Side-chain edits in a minibinder for the nucleoside diphosphate kinase regulator

An arginine on one helix of the nucleoside diphosphate kinase regulator from Pseudomonadota stands out at the site studied here, surrounded by acidic, polar and nonpolar side chains of a 63-residue helical minibinder. All structures and effects on binding described below are computational predictions, not measurements.

Target sequence: MIDEFAKPDVAVPQSDHARLLRLAETLARRNPDLATQLFQELERAEILPDDTDRSIVRMGSTLDYETGNGDTRSVTLVFPSDENISLGQVSVLTPVGVALLGLSAGSQMDWHTRDGRTQRLKVTRIDSQPTPVSDPVMAGATASSSAQAN

Starting binder sequence: QTLEEKMLEAAKYYKREGYSKDNIVDYFFASLAQLGFVKKFGSYEALNKYAEELYKKFIKLLQ

Predicted complex (target, then binder):
Amino acid sequence: MIDEFAKPDVAVPQSDHARLLRLAETLARRNPDLATQLFQELERAEILPDDTDRSIVRMGSTLDYETGNGDTRSVTLVFPSDENISLGQVSVLTPVGVALLGLSAGSQMDWHTRDGRTQRLKVTRIDSQPTPVSDPVMAGATASSSAQAN
Amino acid sequence: QTLEEKMLEAAKYYKREGYSKDNIVDYFFASLAQLGFVKKFGSYEALNKYAEELYKKFIKLLQ
Repeated sequence: MIDEFAKPDVAVPQSDHARLLRLAETLARRNPDLATQLFQELERAEILPDDTDRSIVRMGSTLDYETGNGDTRSVTLVFPSDENISLGQVSVLTPVGVALLGLSAGSQMDWHTRDGRTQRLKVTRIDSQPTPVSDPVMAGATASSSAQAN
Repeated sequence: QTLEEKMLEAAKYYKREGYSKDNIVDYFFASLAQLGFVKKFGSYEALNKYAEELYKKFIKLLQ
């Protein structure tokens, strides 16, 4: 009973779906449990055209959400390589980010962590203009010449 | 700001938010893989070792 929470419907634009599958494949090389969670969400997701006007959390979305203790957070969800904390752009590869992905405004998800804590997340607002996100393959070609390797 | 410095700043945020070591290293690993560094390091195993070492550097910087 306690663990019988209904999962909300999720919807993902077609290009995000493809890119998130590639991310999940990469992640599986290190963290198969989180990758499996991401694969499962992508499998059950409704796939939308990229020009959808549906109000959903997509890659690049800026959104507000509430946690179960009433705290309100604002975040822009991006792929890991596009992370910029000073602009509020945080990687989708967190338990919270994976849980928010594909939700509509007003959707709520109760989440039990393995340590027994309950995480409750409610999406309260989604900005209408997502932030453009890089294609990871193309971004690597541009950034690598000035990157941290040396 | 170098890529490594950017990733270490992000790690501070994730640690403050209560994310585990594995969540932070997942971020390092995935970011570097997306930027094409698997070829530079020669394998996903080598990339993972670098991501783990970056976490050790992060922890040392907090001291």

That arginine, target Arg30, initially forms salt bridges with binder Asp22, Asp26 and Glu52. The binder's second helix also covers target Pro80 and Ser81, while its first runs past target Glu83, Ile85 and Val90. Each variant is built on and compared with the current lead, at first the starting design. Target residues are labelled as such, and all others belong to the binder.

Tyr14→Trp, in the first helix, is predicted to diminish binding. Tyrosine hydrogen bonds to the backbone of target Ser91 and rests on target Thr94. Tryptophan keeps the latter contact, adds target Val90 and bonds to target Glu83 instead. The larger ring may fit this pocket less comfortably, and tyrosine stays.

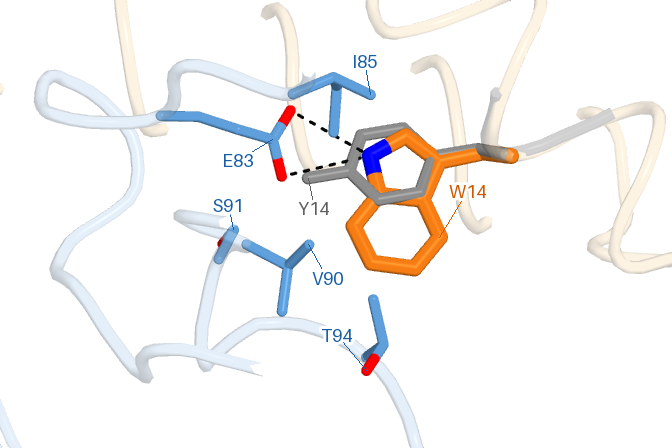
Tyr14→Trp beside target Glu83, Ser91 and Thr94, with the old side chain gray, the new one orange and target residues blue. Each close-up shows one of several predicted models, with close polar atoms joined by dashes; some don't hold up in repeat predictions, and the text doesn't count them.

Leu32→Phe with Gln34→Asp, both in the second helix, is predicted to destabilize the complex greatly. Position 32 has no lasting target contact either way. Asp34 preserves glutamine's hydrogen bonds to target Ser81 and gains target Arg19 and Leu23, but leaves target Pro80. Its shorter reach may matter, although this variant cannot separate the edits. Both are dropped.

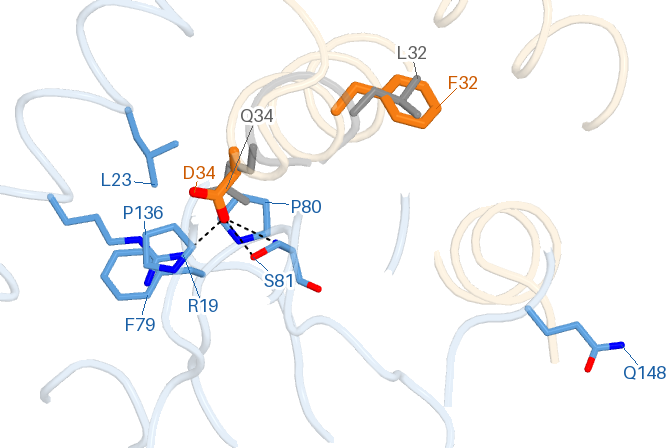
Leu32→Phe and Gln34→Asp, shown with target Arg19, Leu23, Pro80 and Ser81.

Asp26→Asn, in the second helix, ranks far worse. Asparagine still lies against target Leu27 and Asn31, but the salt bridge to target Arg30 becomes a neutral hydrogen bond. One possibility is that a polar group is costly to enclose here, and that the amide repays that cost less well than the carboxylate. The edit is discarded.

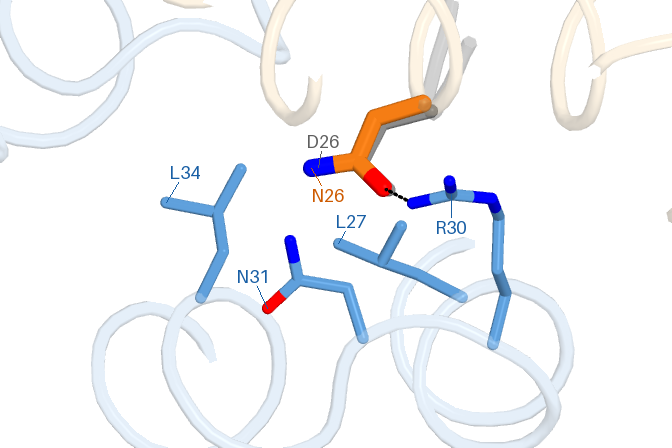
Asp26→Asn among target Leu27, Arg30 and Asn31.

Asn23→Ile with Gln34→Glu is expected to enhance affinity, and this variant becomes the current lead. Asn23, in the second helix, only grazes target Pro95, and isoleucine also brushes target Leu34, Leu93 and Thr94. Glu34 retains target Pro80 and the bonds to target Ser81, while adding a salt bridge to target Arg19 and contact with target Leu23. Charge at unchanged length is a plausible benefit, but neither edit can be credited alone.

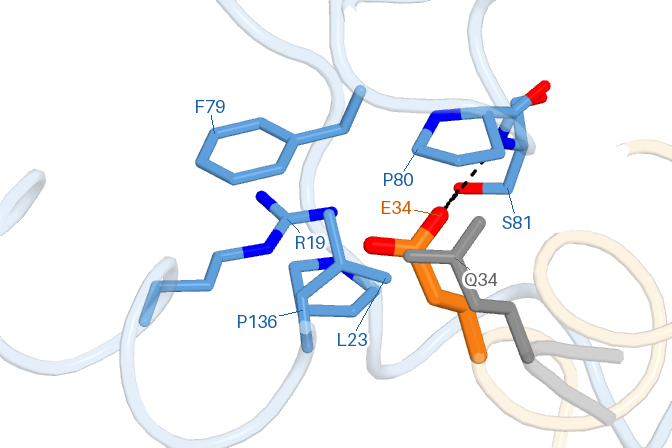
Gln34→Glu with target Arg19, Leu23, Pro80 and Ser81.

Ala30→Val is predicted to leave binding about the same. Alanine in the second helix touches target Pro80, and valine extends to target Leu23, Thr26, Leu27 and Leu93. Glu34 meanwhile loses its hold on target Pro80, which may offset the added nonpolar contact. Alanine is retained.

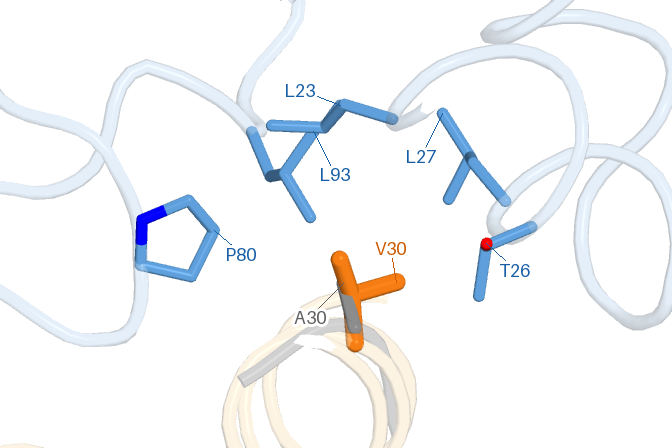
Ala30→Val amid target Leu23, Thr26, Leu27, Pro80 and Leu93.

Asp26→Phe with Ser31→Arg is predicted to bind far worse. Phe26 reaches target Leu34 and Leu93 but gives up the polar bonds to target Arg30 and Asn31. Arg31 adds a salt bridge to target Glu83 and backbone hydrogen bonds where serine simply rested on target Pro80. Tyr27 and Phe29 each lose packing, suggesting that one or both bulky replacements crowd the second helix. Neither is kept.

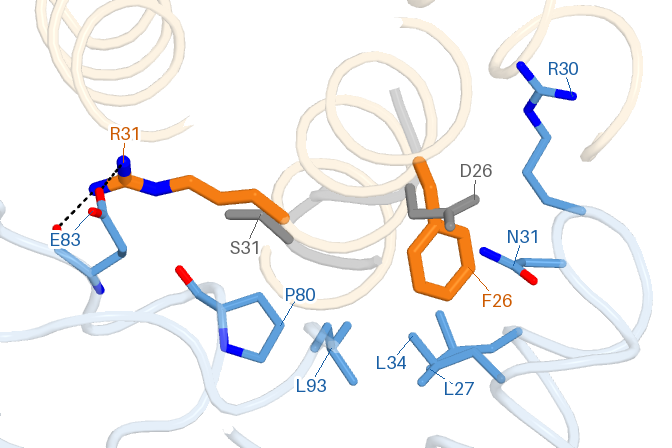
Asp26→Phe and Ser31→Arg near target Arg30, Asn31, Pro80 and Glu83.

Glu17→Gln with Val25→Tyr is expected to reduce affinity sharply. At the end of the first helix, neutral glutamine gives up the salt bridge to target Arg73 and hardly meets that residue. In the second helix, tyrosine lies against target Arg30 as valine did, while Asn48 loses packing there. Either edit could be responsible, and both are set aside.

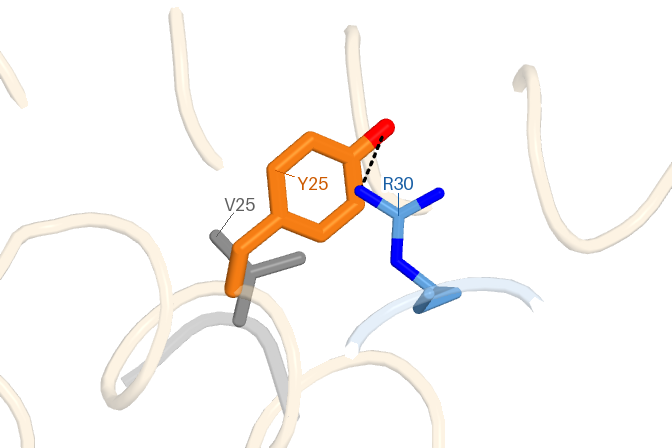
Val25→Tyr against target Arg30.

Ala10→Pro ranks worse and is not adopted. Proline keeps alanine's contact with target Glu83 and adds target Ile85, but Tyr27 loses its hydrogen bond to target Glu83. Proline lacks a backbone amide hydrogen, so it probably disturbs the first helix.

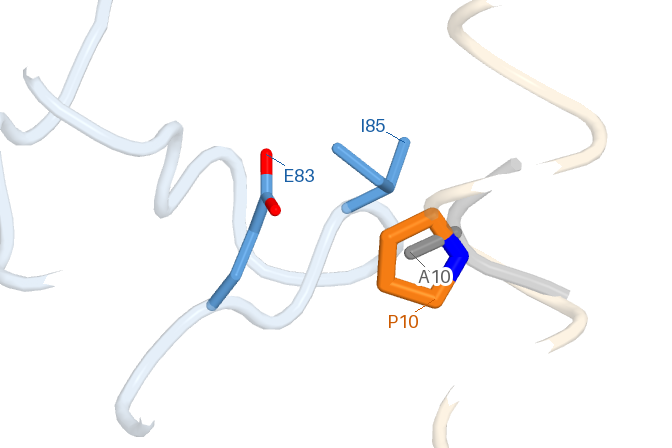
Ala10→Pro next to target Glu83 and Ile85.

Glu34→Tyr is predicted to destabilize the complex severely. Glutamate links target Arg19 with target Ser81, whereas the tyrosine variant cannot be placed reliably on the target, so its contacts are unknown. A large neutral ring presumably suits this polar spot poorly, and glutamate remains.

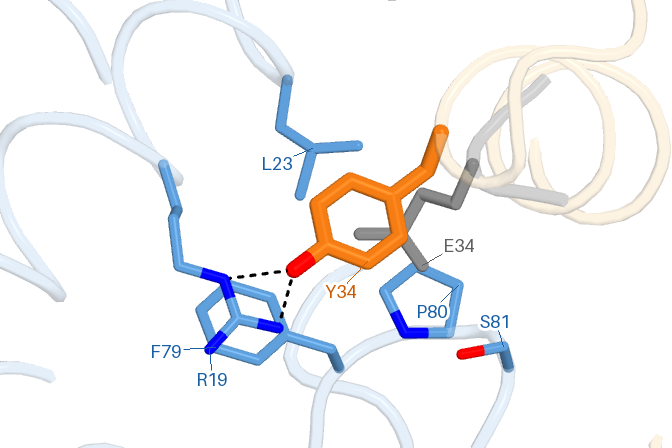
Glu34→Tyr with target Arg19, Leu23, Pro80 and Ser81.

Glu4→Asp ranks about level with the current lead and is not carried forward. Neither residue, early in the first helix, holds a steady contact with the target, and the charge is conserved.

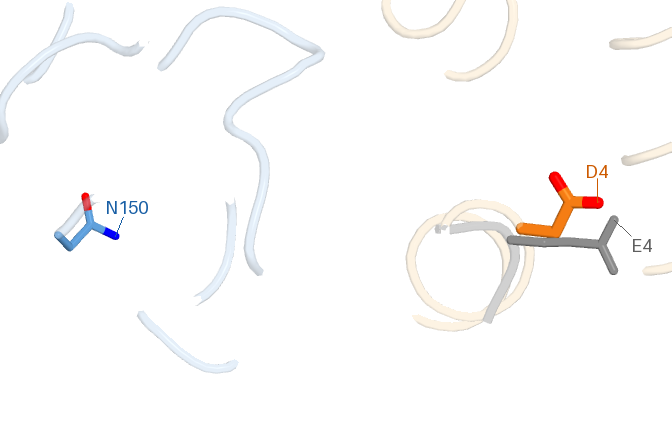
Glu4→Asp, shown with target Asn150.

Leu35→Trp makes little predicted difference to binding. Both side chains rest on target Ser81 from the second helix, so the larger ring finds no new steady partner. Leucine stays.

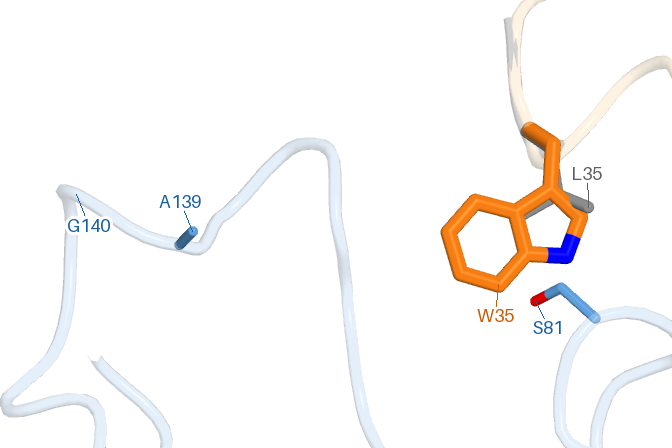
Leu35→Trp near target Ser81, Ala139 and Gly140.

Tyr27→Ala is expected to leave affinity roughly unchanged. Tyrosine covers target Pro80 and hydrogen bonds to target Glu83, while alanine only skims the proline. Tyr14 now bonds to target Glu83 and Ile23 settles on target Pro95, which may compensate. The ring appears dispensable, but the current lead keeps it.

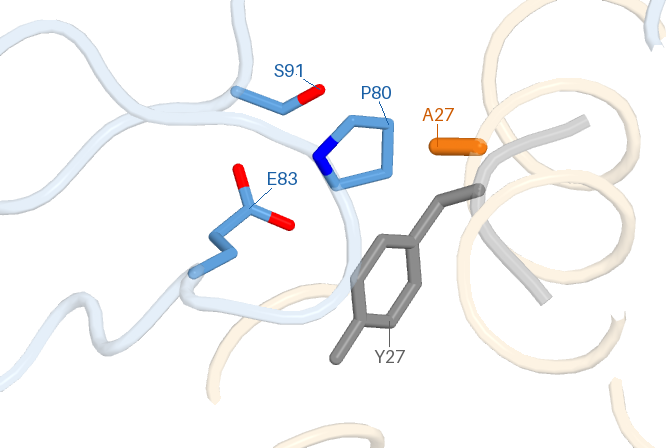
Tyr27→Ala beside target Pro80, Glu83 and Ser91.

Glu34→Asp is predicted to diminish binding greatly and is rejected. Aspartate still pairs with target Arg19 and bonds to the side chain of target Ser81, but loses that serine's backbone and the packing on target Leu23 and Pro80. Charge alone therefore seems insufficient, and the extra methylene of glutamate probably lets it serve these partners together.

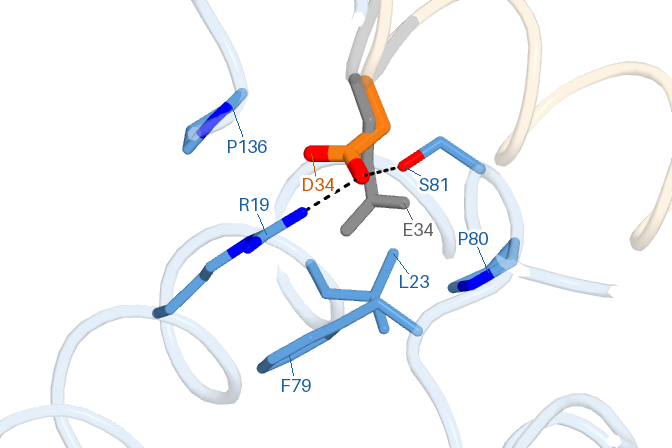
Glu34→Asp with target Arg19, Leu23, Pro80 and Ser81.

Leu3→Arg with Val25→Tyr is predicted to bind worse, and neither edit is kept. Position 3, in the first helix, stays clear of the target, and Tyr25 again takes over valine's contact with target Arg30. Its presence in both poorer variants casts suspicion on the ring, although it is never tested alone.

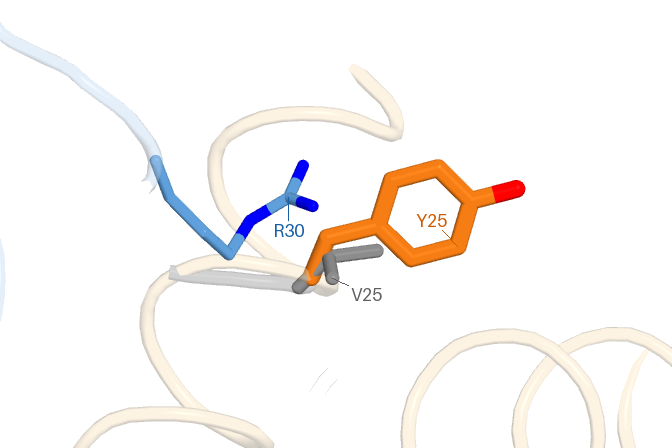
Val25→Tyr alongside target Arg30.

Met7→His is predicted to stabilize the complex and joins the current lead. Neither side chain has a steady target contact. Elsewhere on the first helix, Glu9 gains target Ile85, and Tyr14 switches from target Ser91 to target Glu83. That switch also occurs in poorer variants, so the contacts do not clearly explain the gain.

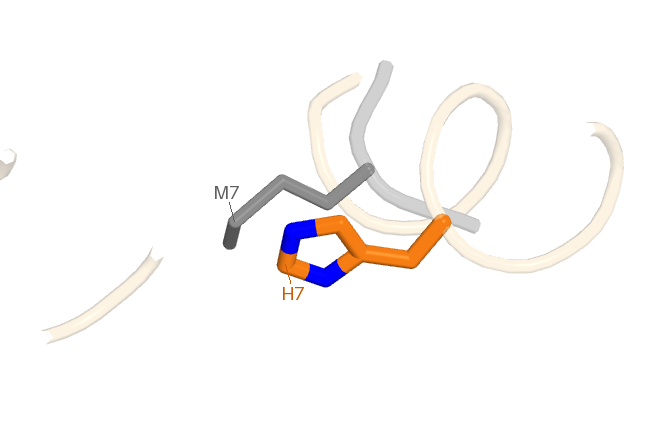
Met7→His, with no target residue close enough to be drawn.

Ser31→His is expected to reduce affinity. Histidine keeps serine's contact with target Pro80 and extends to target Ser81, which Leu35 no longer touches. Together with the arginine variant, this suggests limited room at this point on the second helix, and serine is retained.

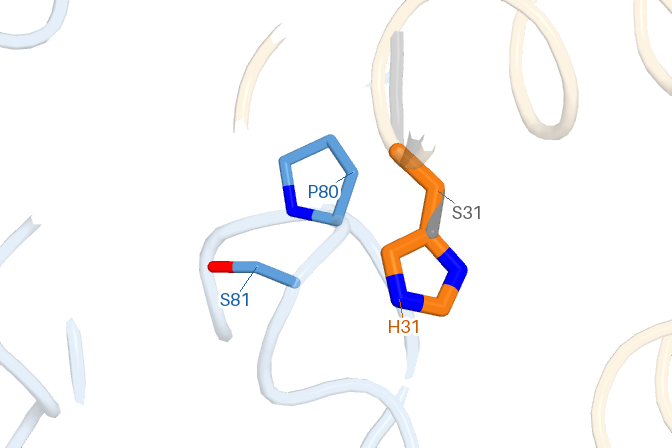
Ser31→His against target Pro80 and Ser81.

Asp26→Gly is predicted to boost binding and is carried forward. Glycine gives up the salt bridge to target Arg30 and the hydrogen bond to target Asn31, and only lightly meets target Leu27 and Arg30. The backbone of Asp22 now bonds to target Asn31, and Ile23 packs on target Pro95. Removing the side chain may let the helix seat more closely without enclosing a polar group, which would also fit the poor results with asparagine and phenylalanine.

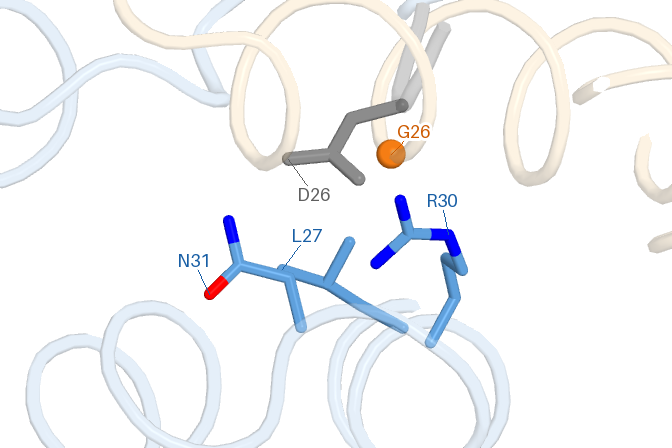
Asp26→Gly facing target Leu27, Arg30 and Asn31.

This variant is the best overall. It carries Met7→His, Asn23→Ile, Asp26→Gly and Gln34→Glu, ranks far better than the starting design and has a confidently predicted interface.

Final binder sequence: QTLEEKHLEAAKYYKREGYSKDIIVGYFFASLAELGFVKKFGSYEALNKYAEELYKKFIKLLQ

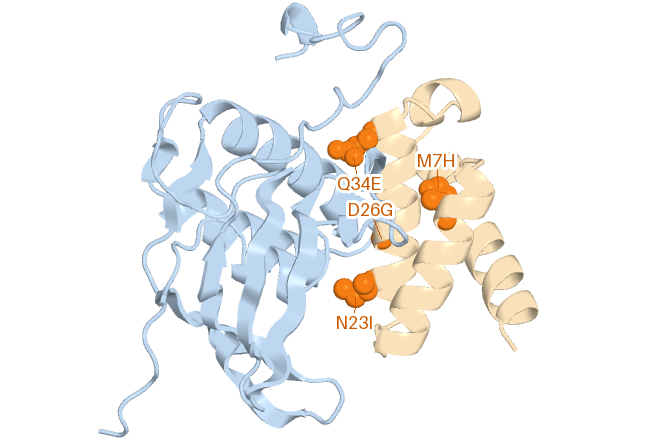
The final complex, with the target pale blue, the binder pale orange and side chains that differ from the start as orange spheres.

Against this target, the predictions favor glutamate at binder position 34, long enough to join target Arg19 and Ser81 while lying on target Leu23 and Pro80. They favor glycine at 26, a small residue at 31, tyrosine over tryptophan at 14 and, for unclear reasons, histidine at 7. In the final model, Asp22 and Glu52 pair with target Arg30, and Glu17 with target Arg73. Phe29 covers target Thr26, Arg29 and Arg30, Tyr13 covers target Ile85 and Val90, and Tyr19 and Ile23 meet target Pro95, although none of these charged or packing positions is edited alone. Positions 4, 27, 30 and 35 tolerate the replacements tried. The predictions argue against aspartate or tyrosine at 34, asparagine at 26, histidine at 31 and proline at 10, and less certainly against aromatic rings at 25 and 26. Throughout, they reward side chains that fit the available space more than those that simply touch more of the target.